Engineer: The target is a DUF3298 domain-containing protein from Flavobacteriaceae.

Target sequence: MEQIKILFFLLTSFFAFEEGHIAADKTTVTVYPDKQKIEIVQEGLFTVIQSEKDSTTVLEQWDQIVHWKKKKTSWAKDLDSFTIKNFDLTDAQNTIRPQITLKYKNKEDLRALGIWYDSEKKQYSITYIPEQNIKTEEGKLDGNYWYFDSDGPFSFTMEPFLQMHENYQKSKIPLNELLAK

Starting minibinder: SIDEYFSKHLKNYLKAARKKISRLKNSLKDGGKAEKKLKDFLERVKADLKLIGLKFFIFKYFYEPN

Structure prediction before any mutation:
């Protein structure tokens, strides 16, 4: 169950937490096949707070992620096939924009992110999930899949939380607001 | 309702998946390459069904009325 949550790109799902509390409004995934590299950039970090314990948990998880090298925070086991795993913030001031960088050896390693490769068609694909609200310039939607040609870098942007139920929307707090107090 | 939406999405997914499975099964009499293609696609269907199931769980958590 936790392993599959990476496919909705919750920030905390990239790390070995029992329960992830930090999500992003928008995630952009870029695959560089010639470099065997993936860059994942997130914007609009948020959480849902329904108790005082939730705030404490979120702040602890954020601290463990931001200082992951010093604290030796474990990455999620689903990412074990990646040879390099890195987390940075892409802006040093007042903007919280995580960037996760993953390096892989084999195209099959991409399946951990829900990206499949077809060697006959020489295409990558991701499963079409309407609520993910995928936007892409390179991808072509056909049936159950978005397809990407394998000739160069490709990207897709995901906004999986656009239509949250009112009860959860009212409890949604941007992470930067939680951190400011 | 969310249960109705999930059933419709799953039904639409399976309709296309069944068509492809049928085409690959019809190719089985051609031997090895067709068998590998069918096996690979069935593995993808398993992964997709888990993802659709997780989507249903997350959808209930974030989208369903309390």
């Amino acid at each position: 169950m936790e392993q599959i949550k990476i496919l909705f790109f919750l920030l905390t799902s990239f790390f070995a937490f029992e329960e992830g509390h930090i999500a992003a409004d928008k995630t952009t995934v870029t695959v560089y096949p010639d470099k065997q590299k993936i860059e994942i950039v997130q914007e609009g970090l948020f959480t849902v707070i329904q108790s005082e314990k939730d705030s404490t948990t979120v702040l602890e998880q954020w601290d463990q992620i931001v200082h992951w090298k010093k604290k030796k925070t474990s990455w999620a086991k689903d990412l074990d096939s990646f040879t390099i795993k890195n987390f940075d913030l892409t802006d040093a001031q007042n903007t919280i924009r995580p960037q996760i960088t993953l390096k892989y050896k084999n195209k099959e390693d991409l399946r951990a992110l829900g990206i499949w490769y077809d060697s006959e068609k020489k295409q990558y694909s991701i499963t079409y999930i309407p609520e993910q609200n995928i936007k892409t310039e390179e991808g072509k939607l056909d049936g159950n899949y978005w397809y990407f040609d394998s000739d160069g870098p490709f990207s897709f942007t995901m906004e999986p939380f656009l239509q949250m139920h009112e009860n959860y929307q009212k409890s949604k707090i941007p992470l930067n607001e939680l951190l400011a107090k | 309702s969310i249960d109705e939406y999930f059933s419709k999405h799953l039904k639409n997914y399976l309709k296309a998946a069944r068509k492809k499975i049928s085409r690959l099964k019809n190719s089985l009499k051609d031997g090895g390459k067709a068998e590998k293609k069918l096996k690979d696609f069935l593995e993808r269907v398993k992964a997709d069904l888990k993802l659709i199931g997780l989507k249903f769980f997350i959808f209930k958590y974030f989208y369903e009325p309390n």

Analyst: All structures and binding effects here are computed predictions, not measurements.

Engineer: What does R44S/I58F do to the starting binder?

Analyst: In its second helix, Arg44 lies against target Trp116 and Tyr145 and hydrogen-bonds to Ser125, while Ile58 meets target Phe8. The pair is predicted to weaken binding greatly. No reliable complex emerges. Serine probably cannot match arginine's reach, though either replacement could be responsible.

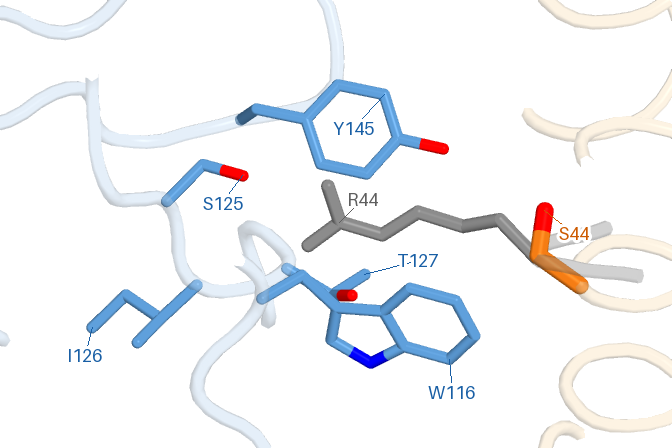
R44S, with the old side chain gray, the new one orange, and target residues including Trp116, Ser125 and Tyr145 blue. Dashes in these pictures mark polar contacts in a single prediction; only those that persist from model to model count as bonds in the text.

Engineer: And F41D/D48S, on the same helix?

Analyst: Phe41 grazes target Tyr145, and Asp48 hydrogen-bonds to target Thr127 and Tyr145. This design is computed to be highly unfavorable, with no dependable binding mode. Losing a carboxylate suited to those hydroxyls may matter, as may putting a charge at position 41.

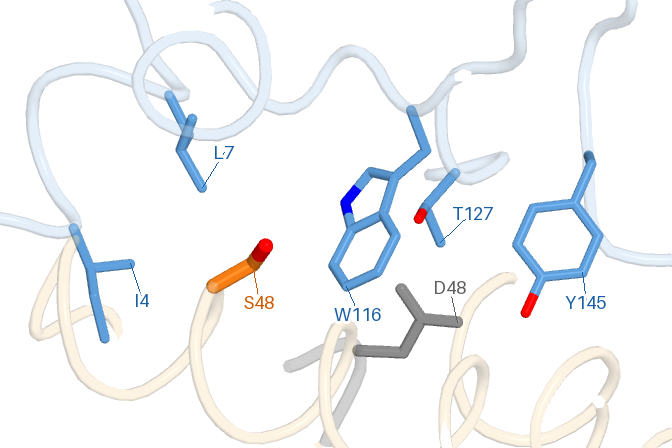
D48S near target Trp116, Thr127 and Tyr145.

Engineer: What about R44T/E64M?

Analyst: Arg44 spans target Trp116, Ser125 and Tyr145, while Glu64, in the binder's tail, brushes target His165 and Tyr168. The replacements are predicted to impair binding severely. The binder's placement becomes uncertain, and since Glu64 contacts so little, I suspect the missing arginine.

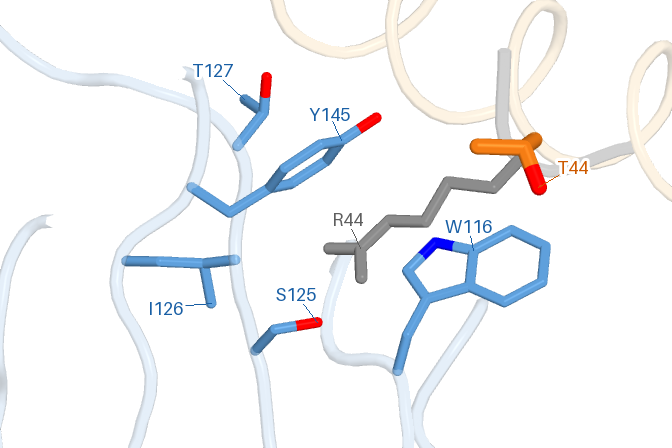
R44T beside target Trp116, Ser125 and Tyr145.

Engineer: How does A16S/Y63F fare?

Analyst: Ala16, in the first helix, skims target Asn144. Tyr63, ending the second, hydrogen-bonds to the target's Pro160 backbone and contacts Gln163 and Met164. Predicted binding is essentially unchanged, so the parent stays. Ser16 still skims Asn144, while Phe63 settles among target Phe46, Val48, Phe161 and Tyr168. Nonpolar packing may offset the lost hydrogen bond.

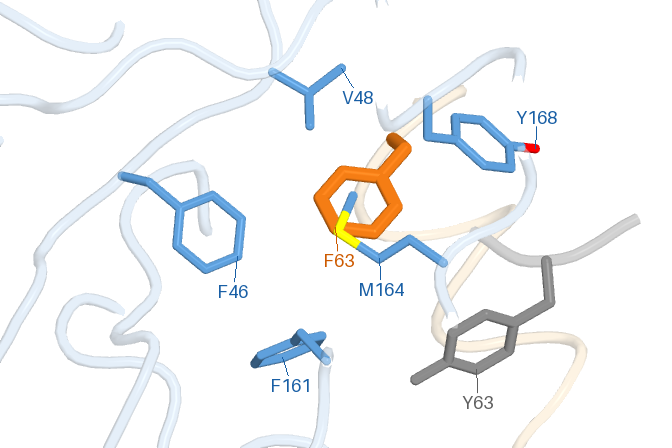
Y63F among target Phe46, Val48, Phe161 and Tyr168.

Engineer: What happens with K37I/F62N?

Analyst: In the second helix, Lys37 forms a salt bridge with target Glu120. Phe62 rests on target Phe161 and Met164 and pairs its backbone with that of His165. The design is predicted to weaken binding sharply, leaving no convincing arrangement. Asparagine likely suits that oily patch poorly, but the salt bridge goes too.

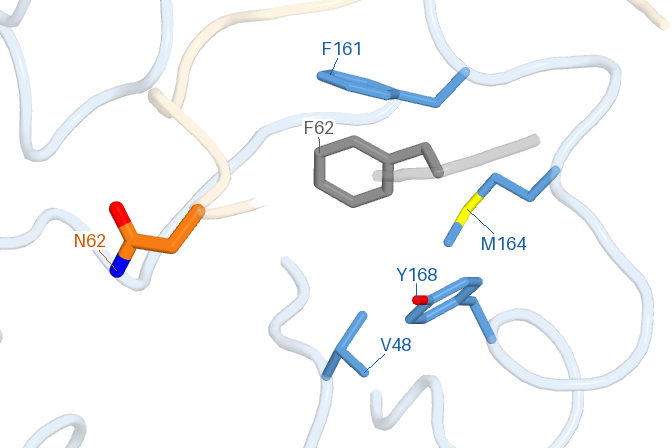
F62N near target Val48, Phe161 and Met164.

Engineer: And H9W/R44Y?

Analyst: His9, in the first helix, contacts target Pro130, and Arg44 lies across target Trp116 and Tyr145. This combination is computed to be very unfavorable. No trustworthy pose results. A ring may be a poor substitute for arginine's flexible, charged chain, although the bulky Trp9 could also interfere.

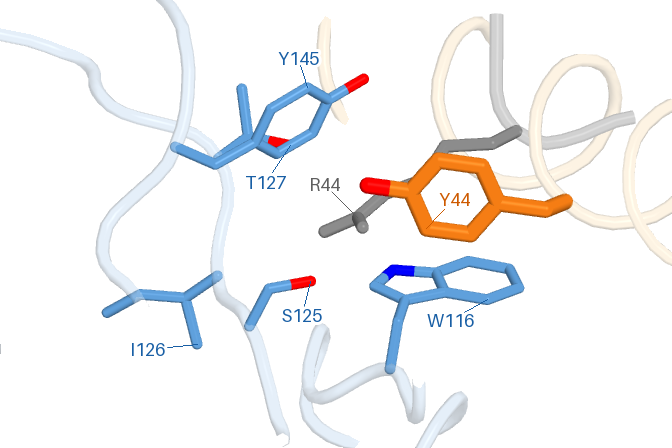
R44Y with target Trp116, Ser125 and Tyr145.

Engineer: What does Y13T do alone?

Analyst: Tyr13, in the first helix, leans on target Asn144, makes a backbone hydrogen bond to it, and also bonds to target Tyr145. Threonine is predicted to impair binding greatly. The complex is no longer well defined, suggesting that a short, branched side chain cannot replace the ring.

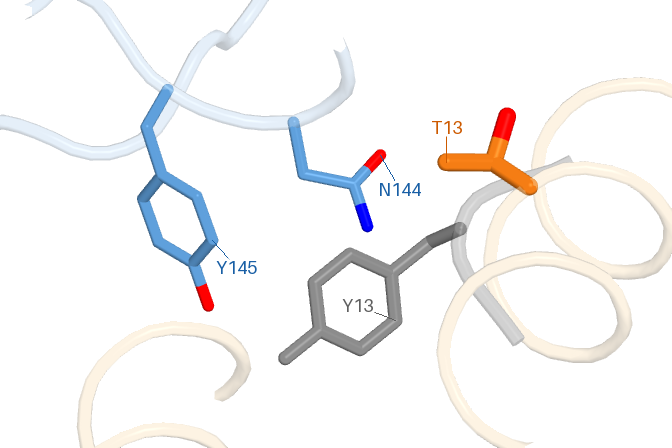
Y13T beside target Asn144 and Tyr145.

Engineer: How about K37N/Y61F?

Analyst: Lys37 pairs with target Glu120, and Tyr61, late in the second helix, makes a backbone hydrogen bond to target Tyr168. The design is predicted to weaken binding. It docks differently, with Asn37 lacking a steady partner and Phe61 against target Trp75, Leu79 and Ile100. The lost salt bridge may contribute, but the rearrangement obscures the cause.

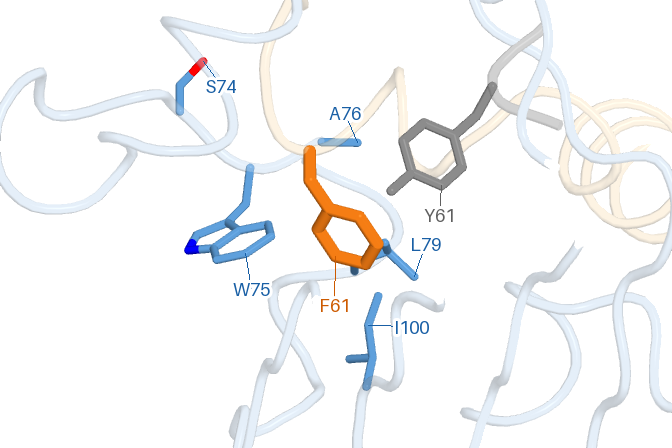
Y61F with target Trp75, Leu79 and Ile100.

Engineer: What comes of A47F/F56Y?

Analyst: Both sit in the second helix, where Ala47 just reaches target Trp116 and Phe56 has no lasting contact. The pair is predicted to strengthen binding and becomes the parent. Phe47 fits against target Leu7, Gly114 and Trp116, Tyr56 stays unengaged, and binder Lys55 loses its salt bridge to target Glu131. Filling space beside Trp116 plausibly helps, though neither replacement appears alone.

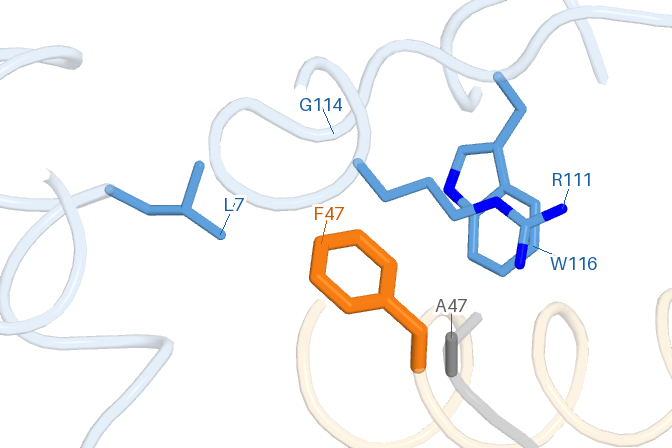
A47F among target Leu7, Gly114 and Trp116.

Engineer: And L54K on that parent?

Analyst: Leu54, in the second helix, contacts target Ile4 and Phe8. Lysine is computed to be favorable and is carried forward. It finds no steady target partner, so the contacts do not explain the gain.

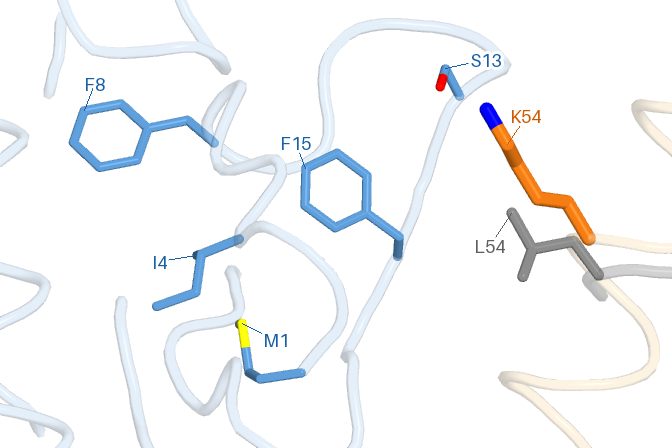
L54K near target Ile4, Phe8 and Phe15.

Engineer: What about Y13N?

Analyst: In this parent, Tyr13 keeps its packing and backbone hydrogen bond with target Asn144. Asparagine is predicted to weaken binding drastically. As with threonine, no reliable complex forms, which suggests that the ring's broad surface matters more than simply having a polar group.

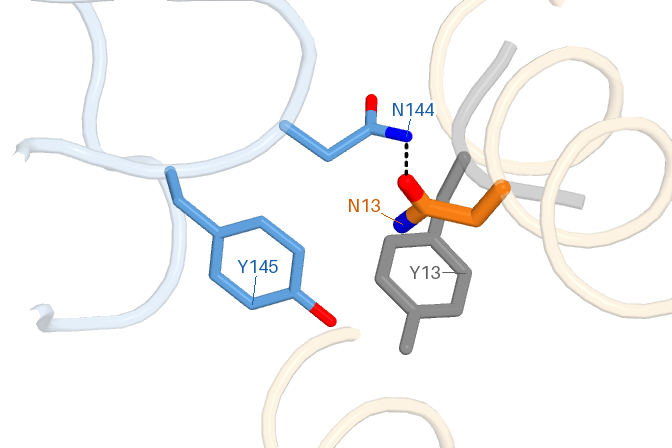
Y13N next to target Asn144 and Tyr145.

Engineer: How does K37Y/D48F compare?

Analyst: Lys37 bridges to target Glu120, while Asp48 hydrogen-bonds to target Thr127 and Tyr145. The design is computed to be strongly unfavorable, and its position is unresolved. Both charges disappear, and phenylalanine may crowd the site around Thr127.

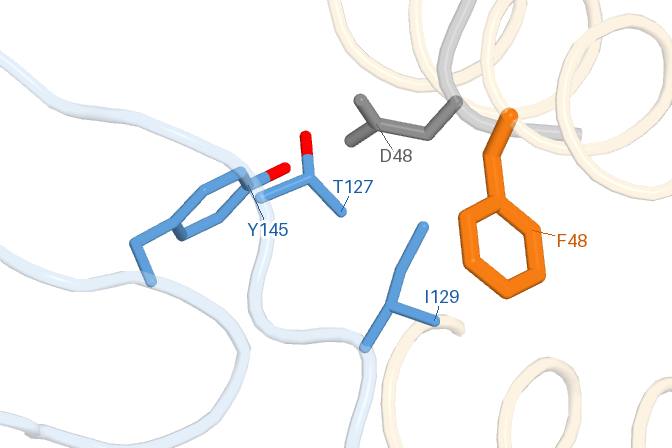
D48F beside target Thr127, Ile129 and Tyr145.

Engineer: And D48V/F62V?

Analyst: Asp48 has those same hydrogen bonds, and Phe62 covers target Phe161 and Met164. These replacements are predicted to impair binding. The binder shifts, with Val48 touching Thr127 without hydrogen bonds and Val62 keeping Met164 but losing Phe161. Valine apparently preserves only part of each role, and either loss could account for the decline.

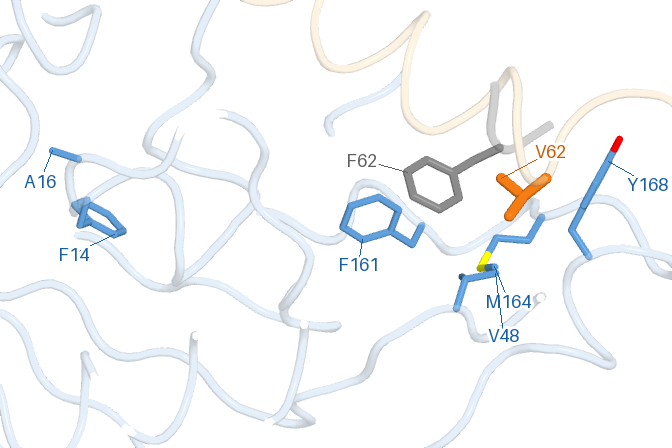
F62V near target Val48, Phe161 and Met164.

Engineer: What follows from R44F/N66M?

Analyst: Arg44 lies on target Trp116 and Tyr145 and bonds to Ser125's side chain and backbone. The binder's terminal Asn66 grazes target Tyr168. The pair is predicted to weaken binding greatly, with no credible docking. Phenylalanine cannot supply those hydrogen bonds, a likelier cause than the change in the tail.

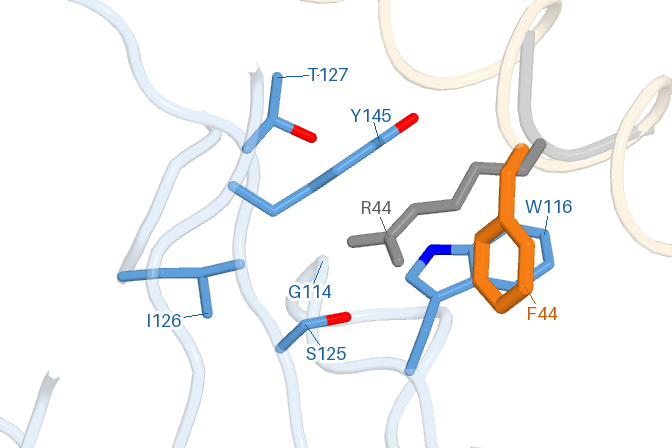
R44F against target Trp116, Ser125 and Tyr145.

Engineer: What does Y5K do?

Analyst: Tyr5, early in the first helix, rests against target Pro130 and Glu131. Lysine is predicted to improve binding and joins the parent. It only brushes target Glu131 and Gln163. Elsewhere, binder Phe62 gains target Ala23 and Phe46 while losing its backbone bond to His165, and binder Tyr63 gains target Phe161. That repacking may help, as may a positive charge near Glu131.

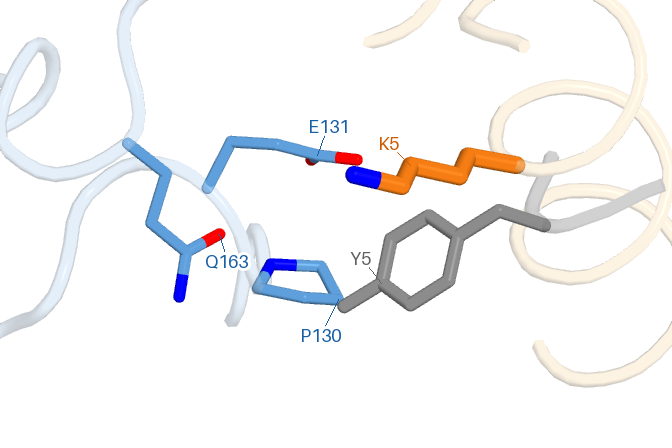
Y5K near target Pro130, Glu131 and Gln163.

Engineer: And F41Y/F57L?

Analyst: In the second helix, Phe41 skims target Tyr145 and Phe57 has no consistent partner. The design is computed to be favorable, so both replacements stay. Tyr41 still skims Tyr145, and Leu57 just reaches target Glu18. Binder Lys5, Ile52 and Tyr61 gain packing with target Glu131, Ile129 and Val48, respectively, although His9 and Arg44 lose some contact. The benefit may be indirect and cannot be assigned to either replacement.

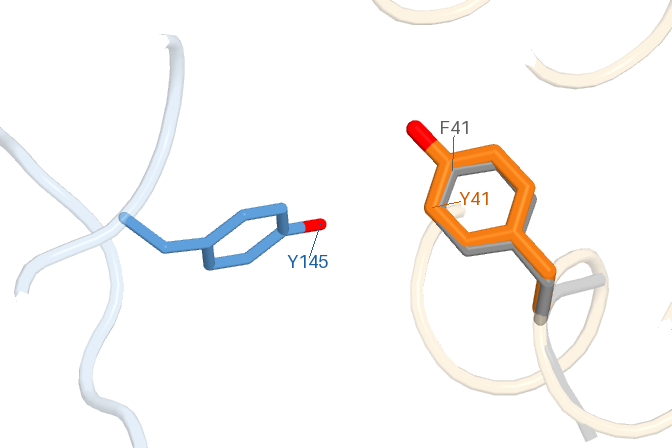
F41Y beside target Tyr145.

Engineer: Which design ranks highest overall?

Analyst: The one carrying Y5K/F41Y/A47F/L54K/F56Y/F57L, which is predicted to strengthen binding greatly over the start and has a confidently modelled interface.

Its sequence: SIDEKFSKHLKNYLKAARKKISRLKNSLKDGGKAEKKLKDYLERVKFDLKLIGKKYLIFKYFYEPN

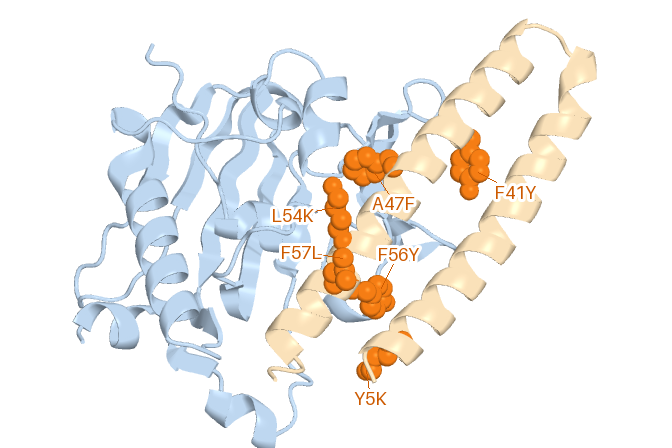
The whole final complex, with the target pale blue, the binder pale orange, and side chains differing from the start as orange spheres.

Engineer: What does this target want from a binder?

Analyst: The predictions favor Tyr13 against target Asn144, Arg44 across target Trp116, Ser125 and Tyr145, and Asp48 bonding to target Thr127 and Tyr145. The evidence is cleanest for Tyr13, since the others change only in pairs.

They also favor aromatic rings on nonpolar surfaces: Phe47 beside target Trp116, and Phe62 among target Phe46, Val48 and Phe161. Position 63 appears to accept tyrosine or phenylalanine. In the final model, binder Leu51, Ile52, Tyr56 and Phe59 gather around target Ile129, and Lys37 pairs with target Glu120. Lysine is preferred to the starting residue at 5 and 54.

The predictions argue against small polar residues at 13. Every design that replaces Lys37, Arg44, Asp48 or Phe62 is also computed to be unfavorable, so those are best kept.